# Substitutions in a minibinder against a Thermodesulfobacterium flavodoxin-like protein

How can one small protein satisfy both an oily surface and a set of polar loops? The target, a flavodoxin-like domain-containing protein from Thermodesulfobacterium, presents exposed aromatic side chains beside loops rich in hydroxyl and backbone groups. The first kind of surface is held by close packing, the second by hydrogen bonds with strict geometry. All structures and binding outcomes here come from a predictive model, not from experiment.

The target sequence, possibly one domain of the protein, is: MEVFYFTYTGFSEVVAREISSFLGAKPKKIETYRWPYFFWLFLSFIPYFPVKSWFEPPQEEKILVCFPKWTFNCPPVTYFLRKIRCKHLFLLVCYKGWGEDHYRKIYRSLGLTIAENVEIFFINQKTWQKDLSKIIEIFRGDDYASSRGIRPA

The starting binder, 64 residues long, is: QDYDSLSNEEAFRLLVALYAEIIRLLAAGDPANRPALRSAKRQFVRVGRRFQADAPESDDDLLQ

Computed backbone of the complex, before any changes:
């Protein structure tokens, strides 16, 4: 499984590195313009609106993307998703405990245009370690046969 | 104003109202609106932080 992430302050990177350590993957950064936060907040009101980003081309069928929930849209990630194709897409969305249902609808709709399967997980920034541990248990229960030795822990 | 005391619903309605106000002030294009626009942007960022993960905690970083 390949892991990509987008971050503004580094928080989503911390989450991405933790899940990548479990998966035995190298986290790959999605880069974009260095704009003031006001511009990102303002643009986040426009669902589906992409802003150009730069990234290593995905090579695997299973792609995990870790990124922050901004109001209705994280534009660099929306761009990334429009530019890729995969079989299984996993979205690991960092949020502050509000509006996950609407965000799930937006990104599930977008994800199904580029992947056969889309799974979306939300991680509350305040309780991120607990929320991530639950997600790791889901991945562990699915047992990726090629990775039986990833761990017990 | 104490944005932390607002419910999520109240804060979100305020956020939407501030978004609309910023658009209105920008569309008017009147230099006399610069103080009002700056104030609206500051409030918008402060209220919006509540709904934004991975966001700066300092107002100074938010307005540039």
């Amino acid at each position: 499984m390949e892991v990509f992430y987008f971050t503004y302050t580094g928080f989503s990177e911390v989450v991405a590195r933790e899940i990548s350590s479990f998966l035995g993957a190298k986290p790959k950064k999605i880069e974009t313009y260095r704009w003031p936060y006001f511009f990102w907040l303002f643009l986040s009101f426009i669902p589906y609106f992409p802003v150009k980003s730069w990234f290593e081309p995905p090579q695997e069928e299973k792609i995990l993307v870790c990124f922050p929930k901004w109001t209705f849209n994280c534009p660099p990630v929306t761009y990334f998703l429009r530019k890729i194709r995969c079989k299984h897409l996993f979205l690991l969305v960092c949020y502050k405990g509000w509006g996950e249902d609407h965000y799930r609808k937006i990104y599930r709709s977008l994800g199904l245009t580029i992947a056969e399967n889309v799974e979306i997980f939300f991680i509350n920034q305040k309780t991120w370690q607990k929320d991530l541990s639950k997600i790791i248990e889901i991945f562990r229960g699915d047992d990726y046969a090629s990775s039986r030795g990833i761990r017990p822990a | 104003q104490d944005y932390d005391s607002l419910s999520n619903e109240e804060a979100f309605r305020l956020l939407v109202a501030l978004y609309a106000e910023i658009i209105r002030l920008l569309a008017a294009g009147d230099p006399a609106n610069r103080p009002a626009l700056r104030s609206a942007k500051r409030q918008f960022v402060r209220v919006g932080r509540r709904f934004q993960a991975d966001a700066p905690e300092s107002d100074d970083d938010l307005l540039q």

Each mutant is made from the running best and compared with it, beginning with this starting design.

1. What does D54P do in the loop after the binder's second helix? It is predicted to weaken binding greatly. D54 hydrogen-bonds to the side chains of target T7, T9 and S12 and to the backbone from Y8 through S12, while its own backbone bonds to Q125. Proline still rests against target T9, F11 and P68 but makes none of these bonds. The pocket resembles a phosphate-binding loop, and it probably needs an acceptor such as a carboxylate.

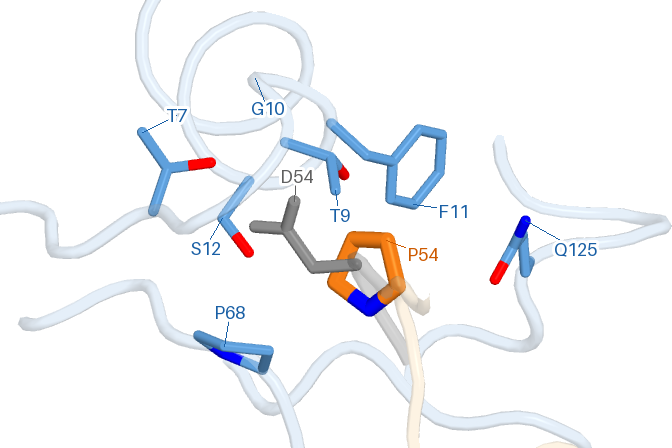
D54P is shown with target T7, T9, G10, F11, S12, P68 and Q125, with the old side chain gray, the new one orange and the target's residues blue. The close-ups each come from a single predicted structure, whose polar contacts are dashed; the text counts only contacts that most of the models share.

2. Does Q64E, at the binder's C-terminus, make a difference? Predicted binding is about the same, and the substitution is not kept. Q64 only grazes target P36, and glutamate finds no lasting partner, so the added charge seems to have little to act on.

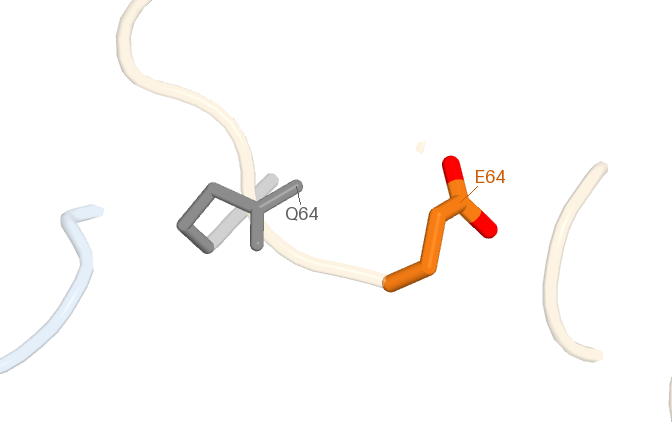
Q64E is shown with the old binder overlaid on the new pose and no target residue near enough to draw.

3. How does the binder's loop take D54W? By the model, this mutant is far less likely to bind. Tryptophan packs against target F11, P68, C94, Q125 and W128, but the aspartate's side-chain hydrogen bonds are gone, and binder Q52 loses its bonds to target T71. As with proline, nonpolar contact apparently cannot pay for leaving the pocket's donors unsatisfied.

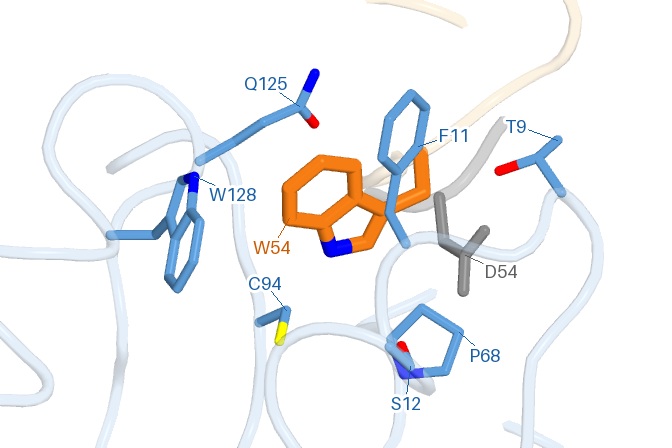
D54W is shown with target T9, F11, S12, P68, C94, Q125 and W128.

4. What comes of N8W/Y19F, both in the binder's first helix? The model sees little change in binding, so the running best stands. Position 8 lies against target W98 before and after, and F19 covers target F42 and F45 as tyrosine did. The tyrosine hydroxyl looks dispensable, and the larger residue at 8 reaches no new partner.

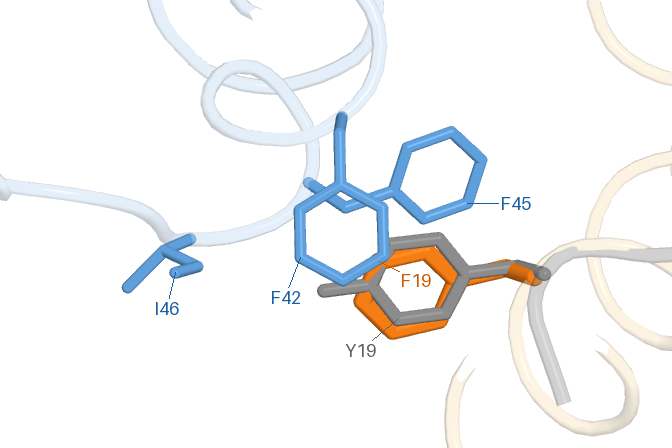
Y19F is shown with target F42, F45 and I46.

5. What happens with K41E/F44Q in the binder's second helix? Predicted binding falls sharply, and the model can no longer place the binder with confidence. In the running best, K41 lies against target F38, and F44 sits among target F38, L41, F42 and F45. Putting a polar amide in that oily cluster is a plausible cause, though the charge reversal at 41 may contribute.

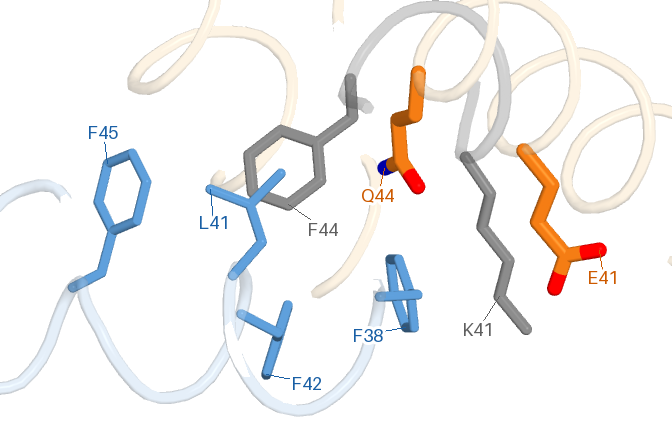
K41E/F44Q is overlaid on the earlier design's pose, with target F38, L41, F42 and F45.

6. What is the effect of G48L, further along that helix? The mutant is much less likely to bind, by the model. Glycine only brushes target L41, whereas leucine packs against L41 and F45. Meanwhile binder F44 loses contact with target L41 and F42. The added bulk probably props the helix away from the surface, spoiling a better contact nearby.

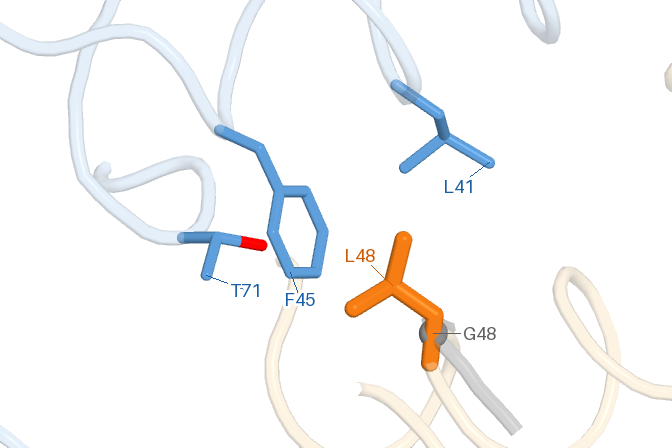
G48L is shown with target L41, F45 and T71.

7. How does Y19M fare in the binder's first helix? It is predicted to weaken binding. Methionine still reaches target F42 and F45, but binder I22 slips off F42 and binder P56 off target T9. Since phenylalanine is tolerated at 19, a flat, rigid ring may seat the helix better than a flexible chain does.

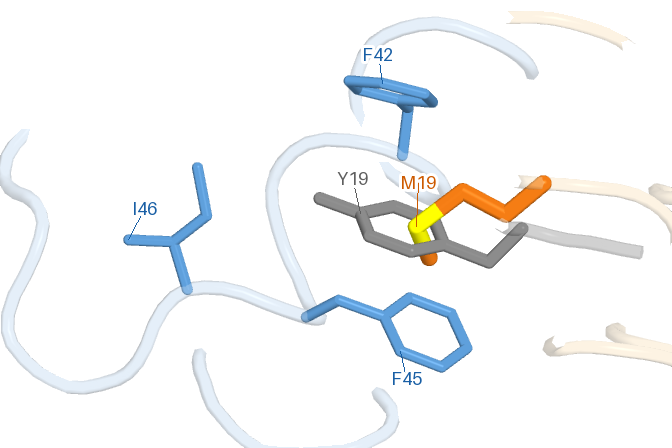
Y19M is shown with target F42, F45 and I46.

8. Does L62V, in the binder's third helix, change anything? Predicted binding holds roughly level, and valine is not adopted. L62 packs on target Y37 and makes a backbone hydrogen bond with F38, while valine merely skims F38. The contacts do not explain why this loss costs so little.

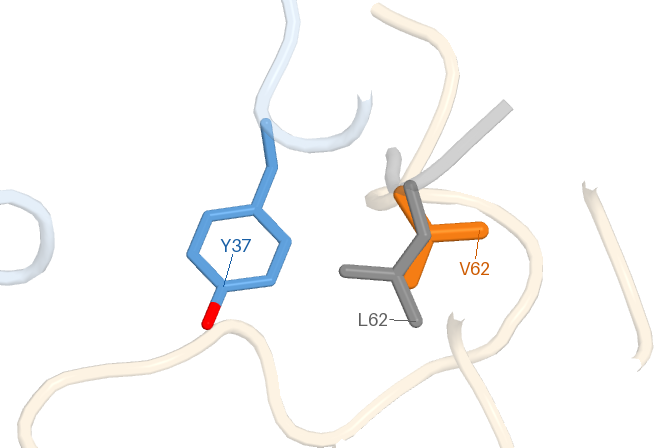
L62V is shown with target Y37.

9. What about F44Y/V45I, neighbors in the binder's second helix? The pair leaves predicted binding essentially unchanged and is not kept. Y44 retains target F38 and L41 and hydrogen-bonds to the L41 backbone, but gives up F42 and F45. I45 touches the same residues as valine, and binder V16 now meets target F45. The gains and losses may simply cancel.

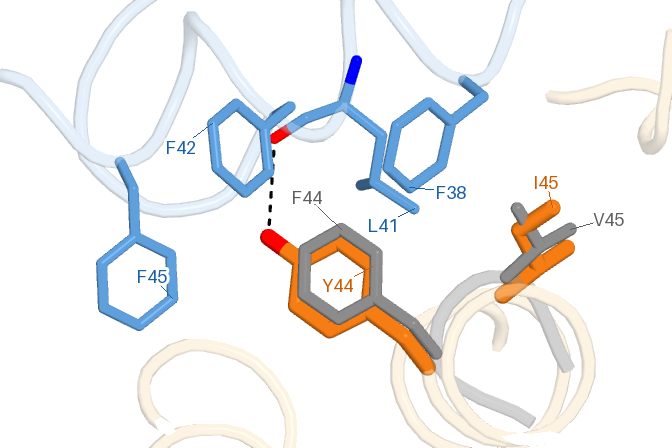
F44Y/V45I is shown with target F38, L41, F42 and F45.

10. How does the binder respond to V16S/F44W, which spans its first two helices? It becomes less likely to bind, by the model. Serine loses valine's faint contact with target F45. Tryptophan reaches all of phenylalanine's partners, yet binder I22 leaves target F42 and binder P56 leaves target T9. The larger ring may shift the binder, though the serine could share the blame.

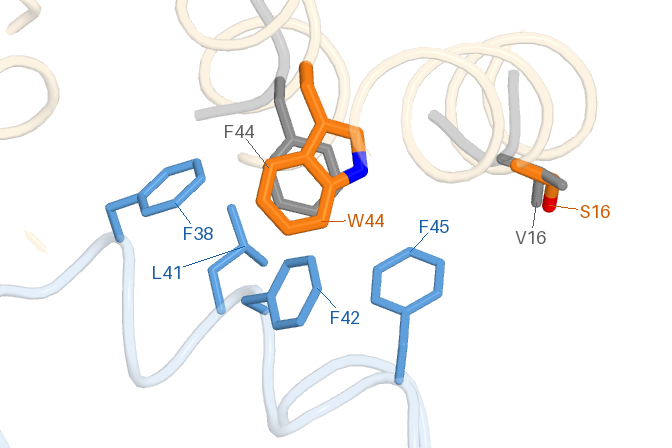
V16S/F44W is shown with target F38, L41, F42 and F45.

11. What follows from A53G/D54E in the binder's loop? The pair is predicted to strengthen binding and becomes the running best. Glycine gives up alanine's packing on target P68, C94 and Y95 but keeps the backbone hydrogen bonds to K69 and W70. E54 still bonds to target T7, T9 and S12 and to part of the surrounding backbone. A more flexible loop may seat the carboxylate with less strain, but the contacts show no clear gain, and neither substitution can be credited alone.

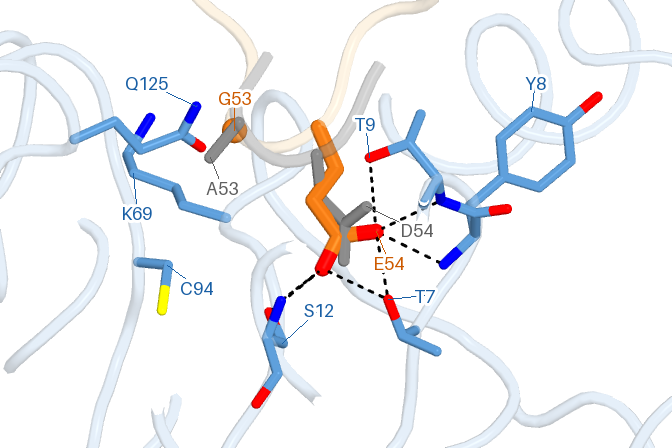
A53G/D54E is shown with target T7, Y8, T9, S12, K69, C94 and Q125.

12. Where does A55L/P56K, just along the loop, lead? The model predicts weaker binding, so the pair is dropped. Leucine improves on alanine's light touch, packing on target Y37 and making a backbone bond to K96. Lysine, however, loses proline's packing on target Y8 and Y37, and binder E54 loses its bond to the T9 side chain. Proline may help hold the acid in position, although its role is not tested separately.

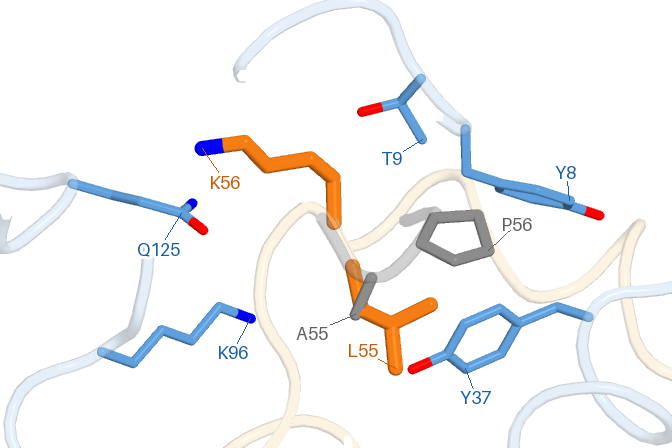
A55L/P56K is shown with target Y8, T9, Y37, K96 and Q125.

13. What does L62A/L63F do to the binder's third helix? This mutant is more likely to bind, by the model, and takes over as the running best. Beforehand, L62 only grazes target F38 and L63 has no stable contact. Now A62 packs on target Y37 and makes backbone hydrogen bonds with Y37 and F38, while F63 lies against F38. The small residue may let the backbone approach as the ring adds aromatic packing, but their shares are unknown.

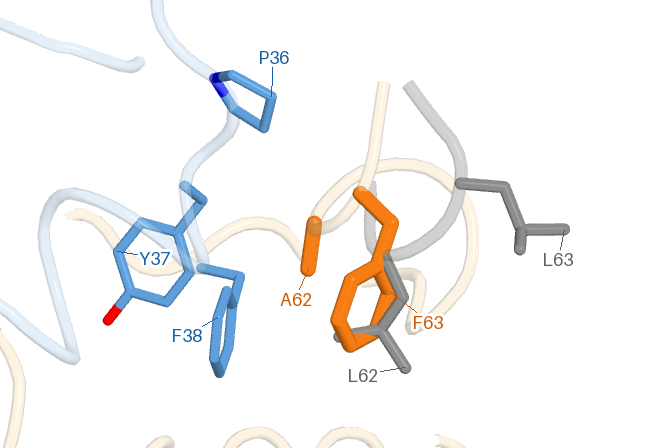
L62A/L63F is shown with target P36, Y37 and F38, with the old binder overlaid on the new pose.

14. What is the result of F44H/R50Q in the binder's second helix? Binding is predicted to weaken. Histidine keeps target L41 and F45 but loses F38 and F42, while position 50 stays in marginal contact with target K96. The smaller, more polar ring is the likelier cause, though arginine's removal cannot be excluded.

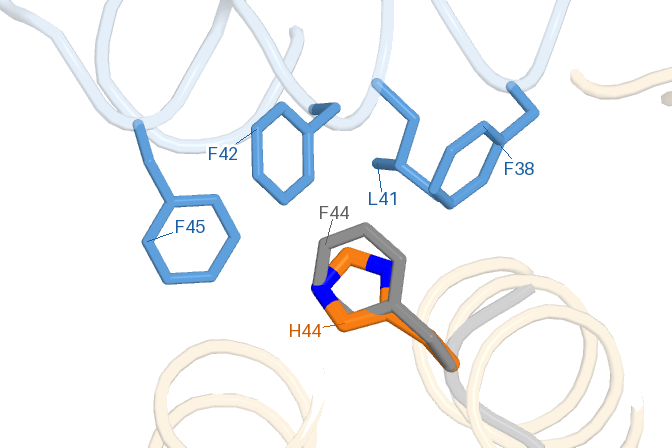
F44H is shown with target F38, L41, F42 and F45.

15. How does F12M/R50Y, in the binder's first and second helices, compare? By the model, it is less likely to bind. F12 spans target T71, F72 and W98, whereas methionine reaches only W98. Y50, like arginine, hardly meets target K96. The lost aromatic packing offers an explanation, but this mutant and the previous one both lack R50, which may matter in a way the contacts miss.

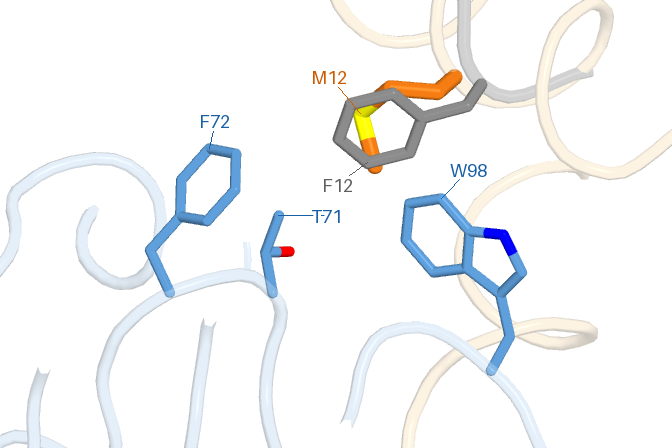
F12M is shown with target T71, F72 and W98.

16. What does G53E bring to the binder's loop? It is predicted to weaken binding. Glutamate keeps the backbone bonds to target K69 and W70 and adds packing on F11, P68, C94, Y95 and Q125. Its neighbor, binder E54, loses contacts with target S12 and Q125. A second acid in this tight, partly nonpolar space probably crowds the first and is costly to bury.

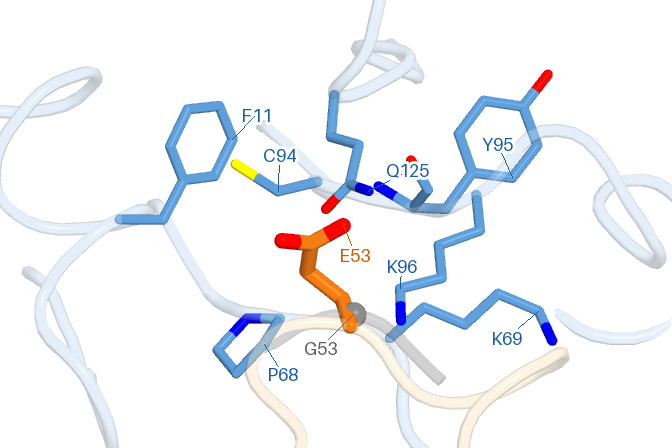
G53E is shown with target F11, P68, K69, C94, Y95, K96 and Q125.

17. What happens when L26E/E54D alters the binder's first helix and loop together? Predicted binding scarcely moves, and the running best keeps L26 and E54. Position 26 loses only a glancing contact with target F42. D54 bonds to target T7, T9 and S12, as glutamate does. Unless the two substitutions offset each other, either acid appears to suit the pocket when glycine precedes it.

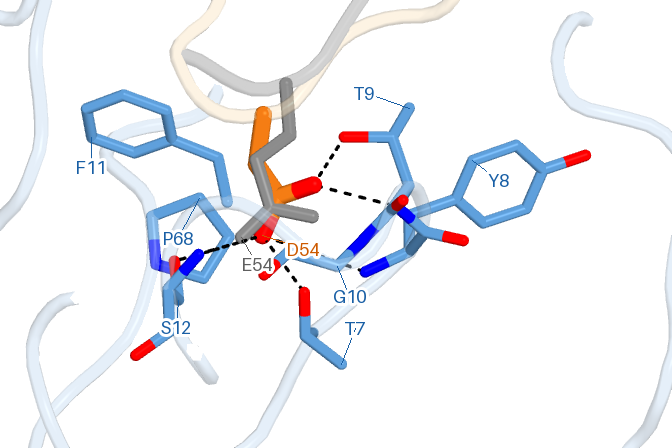
E54D is shown with target T7, Y8, T9, G10, F11, S12 and P68.

18. What does Q52D do at the start of the binder's loop? It is predicted to strengthen binding and is carried forward as the running best. Aspartate keeps glutamine's hydrogen bonds to target T71 and K96, gives up packing on L41 and T71, and adds a bond to Y37. Target Y37 also gains packing from binder V45 and a hydrogen bond from the backbone of binder G48. The shorter, charged side chain seems to tie Y37 and T71 together and let the second helix settle closer.

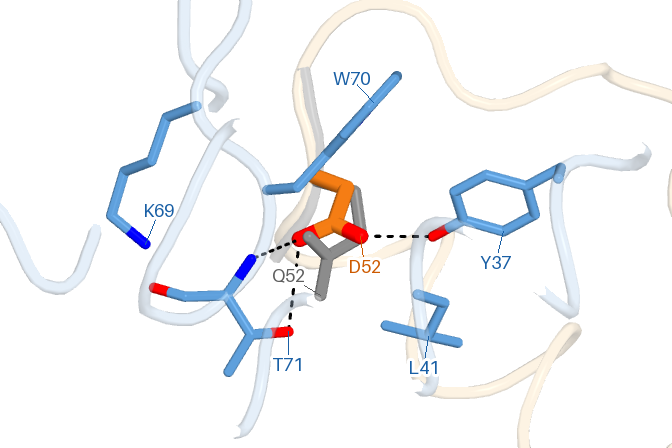
Q52D is shown with target Y37, L41, K69, W70 and T71.

19. What is the effect of N8D/V16K in the binder's first helix? The model finds binding about equally likely, and the pair is not kept. D8 lies against target W98 as asparagine did, and K16, like valine, only skirts target F45. Both positions seem peripheral enough to accept a charge.

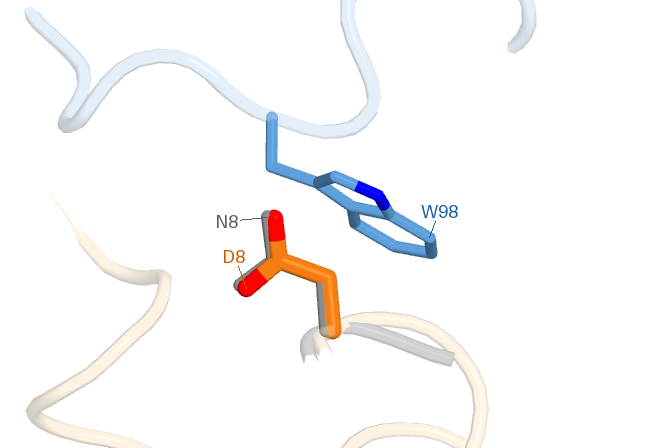
N8D is shown with target W98.

The best design overall carries Q52D/A53G/D54E/L62A/L63F. It is predicted to bind far better than the starting design, with a confidently modelled interface.

Its sequence is: QDYDSLSNEEAFRLLVALYAEIIRLLAAGDPANRPALRSAKRQFVRVGRRFDGEAPESDDDAFQ

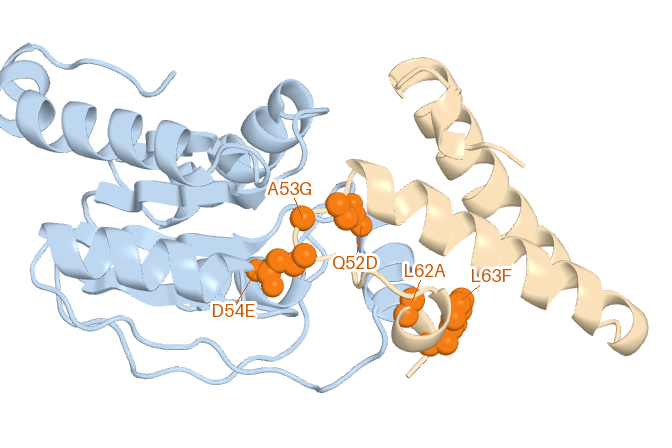
The final complex is shown with the target pale blue, the binder pale orange and the side chains that differ from the start as orange spheres.

What, then, does this target want from a binder? In the polar region, the predictions favor a carboxylate at binder position 54, either aspartate or glutamate, facing the target loop from T7 to S12. They favor aspartate at 52, bridging target Y37 and T71, and a small residue at 53, glycine in the best design, whose backbone bonds to target K69 and W70. Proline at 56, against target Y8 and Y37, seems worth keeping.

On the oily surface, the predictions favor phenylalanine or tyrosine at binder positions 19 and 44, against the target patch formed by F38, L41, F42 and F45. They also favor phenylalanine at 12, near target T71 and F72, and the pairing of A62 with F63 beside target Y37 and F38. The evidence for 12, 44 and 56 comes only from paired substitutions. Binder positions 8, 16, 26 and 64 appear tolerant.

The predictions argue against a nonpolar residue at 54, a second acid at 53, bulk in place of G48, methionine at 19 and, less certainly, a polar or oversized residue at 44. Added contacts do not help predicted binding here when they displace the residues that already fit.